# Side-chain swaps in a nanobody designed against a DUF2285 protein

The target is a DUF2285 domain-containing protein from *Sandaracinobacter neustonicus*.

Target sequence: MVESSPVTLDEPPAAEAITAYDHAHLTLYLQLLDFAQCGGDWQQGVREIFEADPTIDPERSRHVYEAHLARARWISEKGYRGLVSGS

Starting nanobody, numbered sequentially along the chain: EVQLLESGGGLVQAGDSLRLSCAASGRTFSLVASGWFRQAPGKEREFVAAINLTGGSTYYADSVKGRFTISRDNAKNTVYLQMNSLKPEDTAIYYCAAITLEGIIDNFGGPRPEYWGQGTQVTVSS

Backbone model:
Amino acid sequence: MVESSPVTLDEPPAAEAITAYDHAHLTLYLQLLDFAQCGGDWQQGVREIFEADPTIDPERSRHVYEAHLARARWISEKGYRGLVSGS
Amino acid sequence: EVQLLESGGGLVQAGDSLRLSCAASGRTFSLVASGWFRQAPGKEREFVAAINLTGGSTYYADSVKGRFTISRDNAKNTVYLQMNSLKPEDTAIYYCAAITLEGIIDNFGGPRPEYWGQGTQVTVSS
């Protein structure tokens, strides 16, 4: 059985709906949300969550971290609004 | 799977305060939002307050703004509802509810609470 990890782009696709990319990166999003909530900085996040060296290309690494965290936060906000509206 | 357990309800006088707790157990890592609902006898369940567990933003029903505060303690996997200046109209069973990131993703942006607690009674006498 051959299994591959999902490809991680520099940015998640920009869409107002949940995408196939989002489905494939659920674990990544959960890790980012938990990590940011605990006050972790982007360099640690790149190292620990993206398993990359943030010193090699720091501008790109920071962008990748921030773009995925922003997407994860946007998805979680949809859930928060569901509580408000889905009584 | 996630289990929610409410506590802290009771009988109090108008003007008193109570703090409700909602303890989550199970796969709590995936929770992204939580809130409180209440149901008075003969009435439909109504929204009270919500908190985004990832960003900390909060929202309140108009009837409780300025009196109730929702908060959370991530280390304890617990969400609180501080209820001040209680009125007889606040009498109800209070339910905790929660949503996971998986639930949002699987429901394509139309999520509703996936998990509910058993409820805790709050009775405010005049």

All structures and binding outcomes here are computer predictions, not measurements.

## D106->T

The first candidate carries D106->T in CDR3, a swap predicted to be tolerated. The aspartate only grazes the target's H23, and the threonine has no consistent partner, although binder F108 now meets target A17. The negative charge seems to contribute little. The starting design remains the incumbent, the design each candidate is built from and compared with.

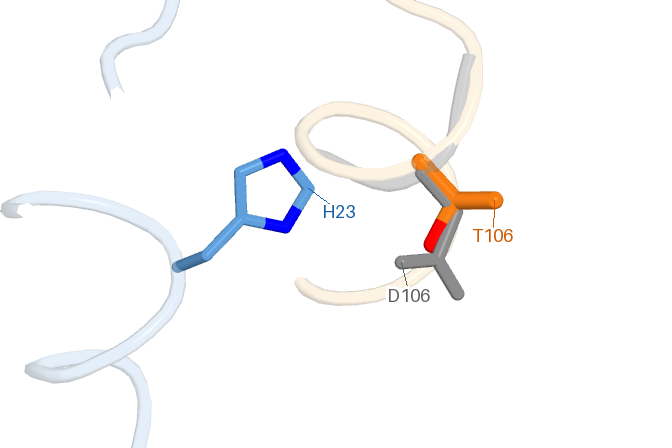
D106->T beside target H23, with the old side chain in gray, the new one in orange and target residues in blue. The close-ups each come from a single predicted structure, whose polar contacts are dashed; only those that persist from model to model count as bonds in the text.

## A50->V

With A50->V in CDR2, predicted affinity is essentially unchanged. Valine keeps alanine's contacts with target Y80 and L83 and also reaches V84, while binder F108 finds target K78. However, binder F37, I99 and I104 lose their contacts with target L83, G79 and I75, respectively. Gains and losses may cancel, and the swap is not kept.

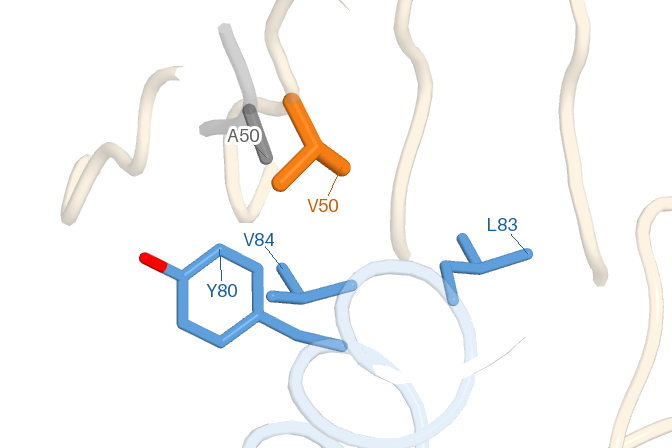
A50->V with target Y80, L83 and V84.

## L101->V, I104->T and G109->R

Together, the CDR3 swaps L101->V, I104->T and G109->R are predicted to be very damaging. The model cannot place this candidate reliably, so only the old contacts offer clues. Binder L101 lies against a hydrophobic patch of target L26, Y29, L30 and I75, and binder I104 covers target I75 and G79. Shortening one and making the other polar could loosen that fit, while arginine adds bulk and charge near target K78. The incumbent stays.

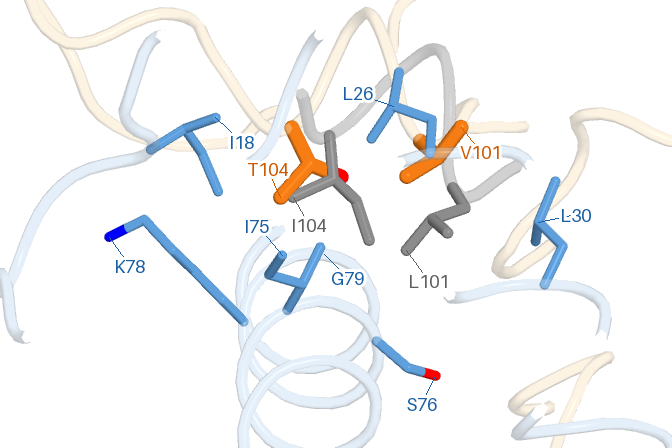
L101->V and I104->T among target L26, L30, I75 and G79.

## S57->D, T58->R and L101->D

Predicted affinity decreases sharply with S57->D and T58->R in CDR2 plus L101->D in CDR3, and the swaps are dropped. No trustworthy complex emerges. An aspartate at binder position 101 would put a charge into the hydrophobic patch, and one at 57 would sit near the target's acidic E77. Binder T58 hydrogen-bonds to target Y80 through its backbone, which arginine could in principle also do.

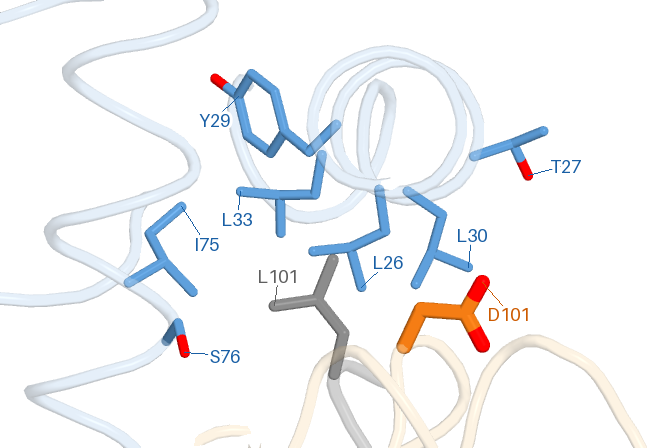
L101->D with target L26, Y29, L30 and I75.

## V32->F

The single CDR1 swap V32->F is predicted to weaken binding greatly. Valine rests against S76 on a target helix, whereas the phenylalanine candidate has no dependable docked structure. The likely explanation is that an aromatic ring needs more room than this spot offers. Valine stays.

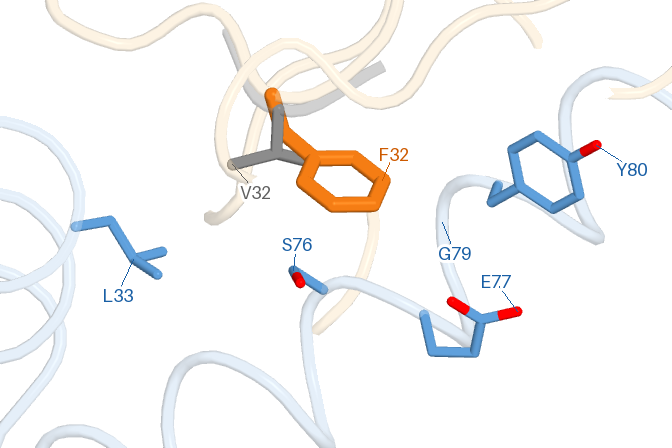
V32->F near target L33, S76 and Y80.

## N52->G, I99->L and F108->E

This candidate combines N52->G in CDR2 with I99->L and F108->E in CDR3, and is predicted to bind worse. Binder N52 hydrogen-bonds to target E77 and leans on Y80; glycine loses the bond and hardly reaches the ring. Binder L99 preserves the contacts with target G79 and L83, while E108 has no lasting partner.

Elsewhere, binder S57 gains a hydrogen bond to target Y80, but binder A50 loses target Y80 and L83. Removing the asparagine is a plausible cause, though it is not tested alone. The incumbent is unchanged.

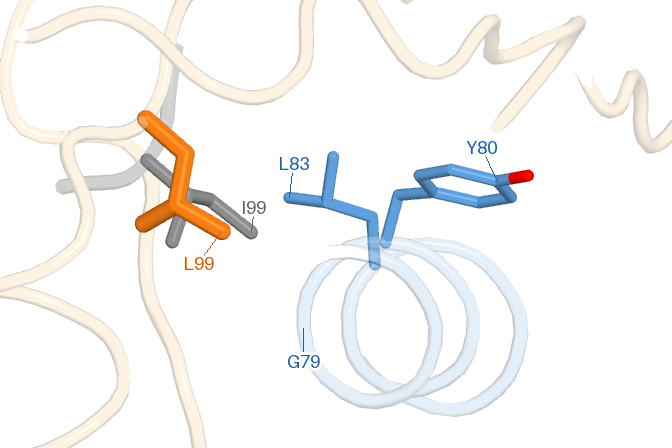
I99->L with target G79, Y80 and L83.

## F108->N

On its own, F108->N in CDR3 is predicted to be advantageous. Phenylalanine skims target I18 and H23, and asparagine just as lightly skims A17 and I18, so the contacts do not explain the gain. A small, neutral polar group may suit this edge position better than a large, poorly buried ring. This candidate becomes the incumbent.

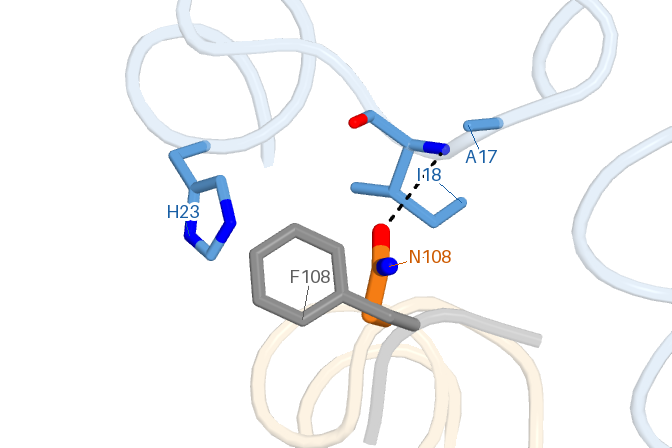
F108->N beside target A17, I18 and H23.

## A33->V, I105->L and P111->G

Predicted affinity increases when A33->V in CDR1 joins I105->L and P111->G in CDR3. Binder V33 stays against target Y80. Binder L105 retains isoleucine's contacts with target I18, H23, L26 and I75, including a backbone hydrogen bond to H23, and adds D22. Glycine at binder position 111 brushes target G79, G82 and L83, which proline does not consistently reach.

Leucine's different branching may fit its hollow better, and glycine may let the loop settle closer, but neither is tested alone. Despite some lost contacts at binder framework residues F37 and F47, all three swaps enter the incumbent.

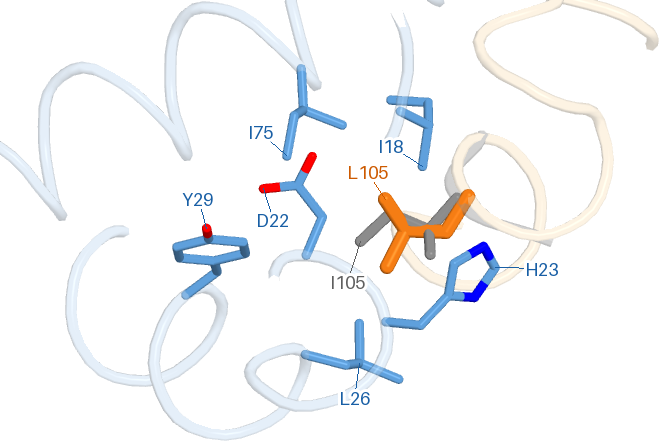
I105->L with target I18, D22, H23, L26 and I75.

## I104->V, D106->N and G111->L

Making I104->V, D106->N and G111->L in CDR3 is predicted to be strongly harmful. Binder V104 still meets target I75 and G79, N106 still grazes target H23, and L111 now presses on target G82. The contacts change too little to explain so large a loss. Leucine may hold the loop away from the helix, or valine may fill its space less well. None is carried forward.

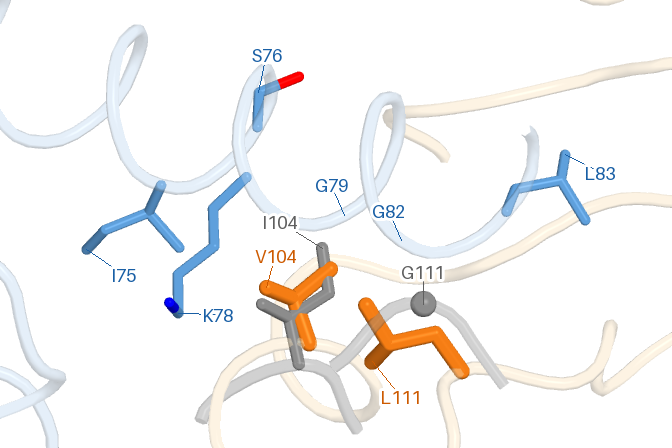
I104->V and G111->L with target I75, G79, G82 and L83.

## V32->H, V33->Q and N52->W

The candidate with V32->H and V33->Q in CDR1 and N52->W in CDR2 is predicted to bind far worse. Its position on the target is uncertain. In the incumbent, binder V33 and N52 both touch target Y80, and N52 hydrogen-bonds to target S76 and E77. All three replacements are larger, so crowding along this helix is a reasonable guess. The incumbent holds.

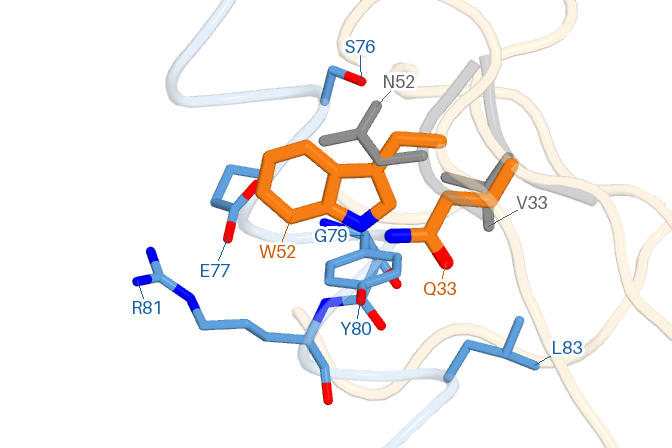
N52->W and V33->Q, overlaid on the incumbent's pose, near target S76, E77 and Y80.

## S57->W, I99->H and G109->W

A large decrease in predicted affinity follows S57->W in CDR2 with I99->H and G109->W in CDR3. Again the model finds no convincing arrangement. The tryptophans replace small residues, binder S57 against target Y80 and binder G109 near target I18, K78 and G79. Histidine puts a polar ring where isoleucine meets the nonpolar target L83. Any of these could be responsible, and all are discarded.

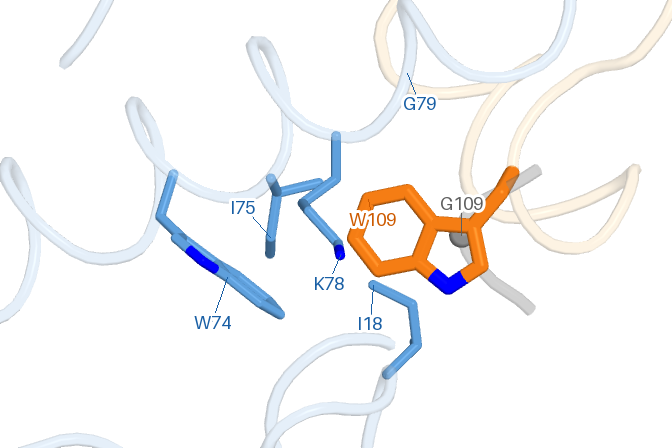
G109->W near target I18, K78 and G79.

## S30->I, T54->I and R112->I

Three isoleucines, from S30->I in CDR1, T54->I in CDR2 and R112->I in CDR3, are together predicted to strengthen binding. Binder I54 gives up threonine's hydrogen bond to target S76, but still touches L33 and S76 and now reaches R73. Binder framework residue N74 also regains a hydrogen bond to target Q37.

Binder I30 has less contact with target L30 than serine does, and position 112 has no stable partner before or after. Extra nonpolar contact at 54 is thus the most visible explanation, though the credit belongs to the set. This is the new incumbent.

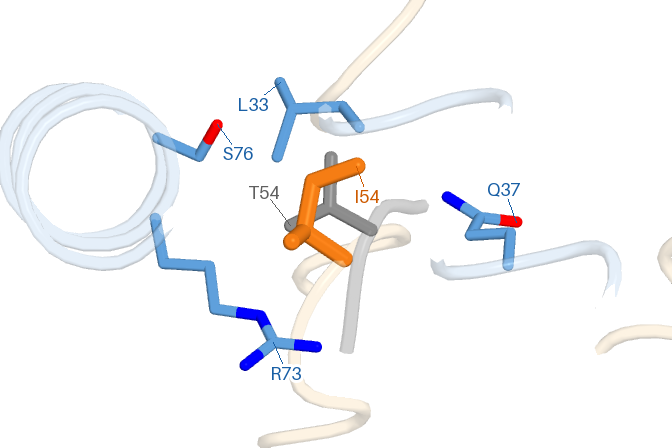
T54->I with target L33, Q37, R73 and S76.

## A50->M, I104->F and L105->H

Combining A50->M in CDR2 with I104->F and L105->H in CDR3 is predicted to be severely damaging, and the incumbent stays. The model offers no reliable complex. Binder L105 normally nestles among target I18, L26 and I75, nonpolar surroundings that probably suit histidine poorly. Phenylalanine at binder position 104 and methionine at 50 also add bulk, facing target G79 and Y80, respectively.

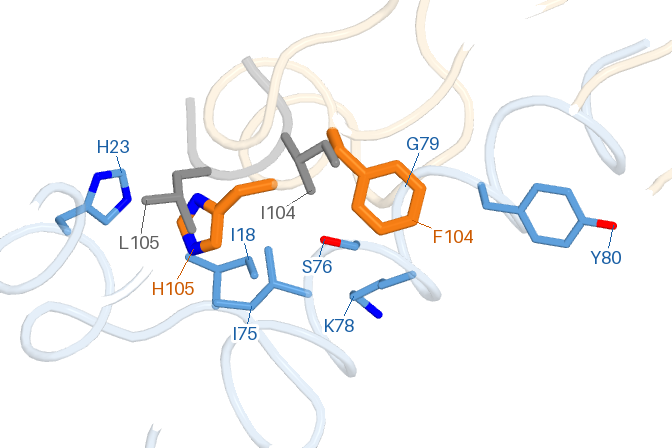
L105->H and I104->F, overlaid on the incumbent's pose, with target I18, H23, I75 and G79.

## G109->Y

By itself, G109->Y in CDR3 is predicted to bind much worse. Glycine lies lightly along target I18, K78 and G79, while tyrosine meets A17 instead. Binder F47 picks up target L83 and V84, but binder T58 loses its backbone hydrogen bond to target Y80, and binder L101 loses target L33.

These distant changes suggest that the nanobody shifts to accommodate the ring. A need for smallness here would also fit the earlier arginine and tryptophan candidates. Glycine is retained.

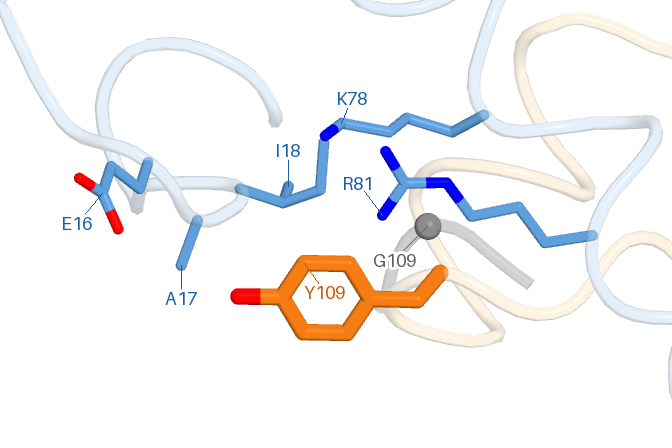
G109->Y near target A17, I18 and K78.

## V32->L, I54->L and Y59->A

V32->L in CDR1, with I54->L and Y59->A in CDR2, is predicted to weaken binding. Binder L32 adds target L33 to its contact with S76, but binder L54 keeps only L33, losing target R73 and S76. The hydrogen bond from binder N74 to target Q37 also disappears. Binder A59 still touches target V84 and gains a backbone hydrogen bond to Y80.

Shape may matter at 54, since leucine and isoleucine are the same size, but the other swaps cloud that inference. The incumbent stands.

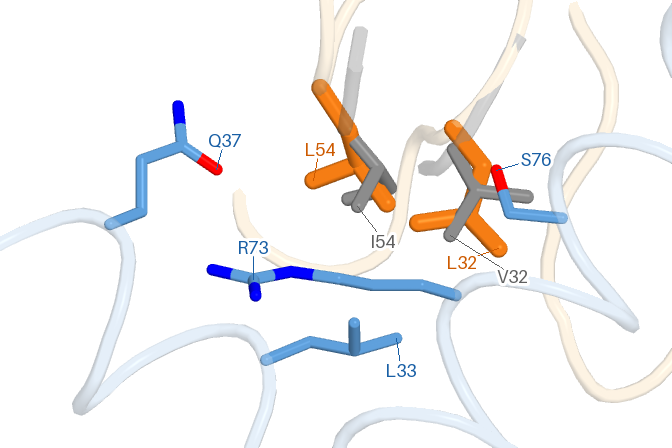
I54->L and V32->L with target L33, Q37, R73 and S76.

## V33->A, L101->F and I104->L

With V33->A in CDR1 and L101->F and I104->L in CDR3, predicted affinity decreases steeply. Binder F101 keeps leucine's partners and adds target A72 and S76, while binder L104 adds target S76 and K78. Yet binder A33 trades target Y80 for G79, and binder S57 and T58 lose their hold on Y80 too.

The reshaped CDR3 may pry the nanobody from that tyrosine, or alanine may be too short to support it. Touching more residues need not mean fitting better, and the swaps are set aside.

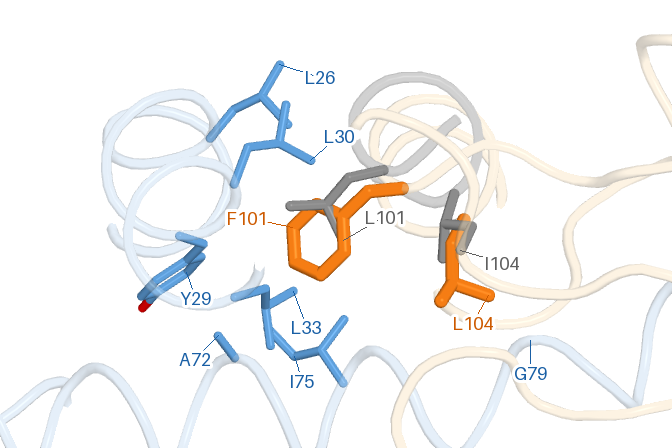
L101->F and I104->L with target L26, Y29, L30, A72, I75 and G79.

## G111->M

The lone CDR3 swap G111->M is predicted to be very harmful. Methionine lies across target G79, Y80, G82 and L83, where glycine makes only light contact. Binder F47 gains target L83 and V84, but binder I54 loses target R73 and S76. As may happen with leucine here, the added bulk seems to displace the nanobody. The incumbent keeps its glycine.

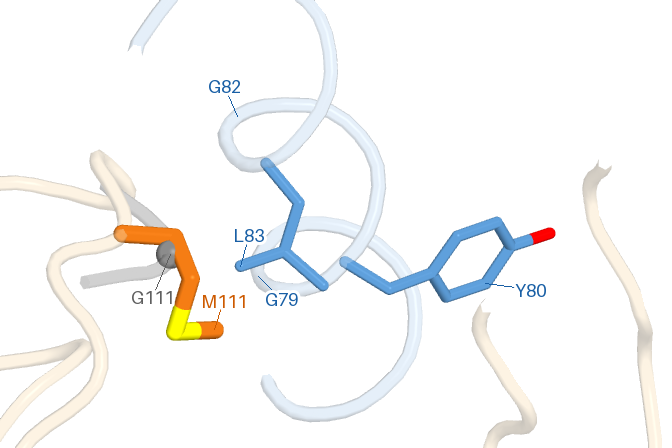
G111->M with target G79, Y80, G82 and L83.

## The final design

The best design overall carries S30->I, A33->V, T54->I, I105->L, F108->N, P111->G and R112->I. It is predicted to bind far better than the starting nanobody, and the model is confident of its interface.

Final sequence: EVQLLESGGGLVQAGDSLRLSCAASGRTFILVVSGWFRQAPGKEREFVAAINLIGGSTYYADSVKGRFTISRDNAKNTVYLQMNSLKPEDTAIYYCAAITLEGILDNNGGGIPEYWGQGTQVTVSS

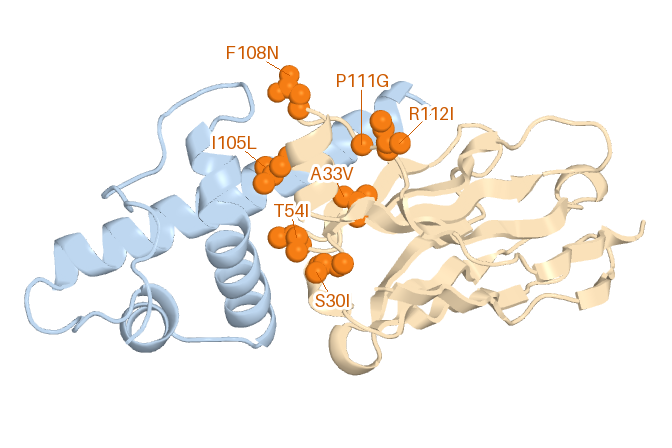
The whole final complex, with the target in pale blue, the binder in pale orange and side chains that differ from the start as orange spheres.

## What this target wants from a binder

The predictions favor medium-sized aliphatic side chains on the target's hydrophobic patch around I18, L26, Y29, L30 and I75. Binder L101, I104 and L105 provide them, with L105 also making a backbone hydrogen bond to target H23. Every candidate altering 101 or 104 fares far worse in the model, though always alongside other swaps.

Along the target's helical stretch from R73 to V84, the favored design uses compact, branched side chains: binder V32 and I54 at target S76, V33 at Y80, and I99 at L83. Polar contacts complete the fit, with binder N52 hydrogen-bonding to target E77, the T58 backbone to Y80, and N74 to Q37.

At the margins, the predictions favor glycine at binder positions 109 and 111 and asparagine at 108, while tolerating modest changes at 50 and 106. The clearest things to avoid, each shown by a single swap, are an aromatic ring at 32 or 109 and a long side chain at 111. Combined swaps also argue, less firmly, against polar or charged groups in the hydrophobic patch.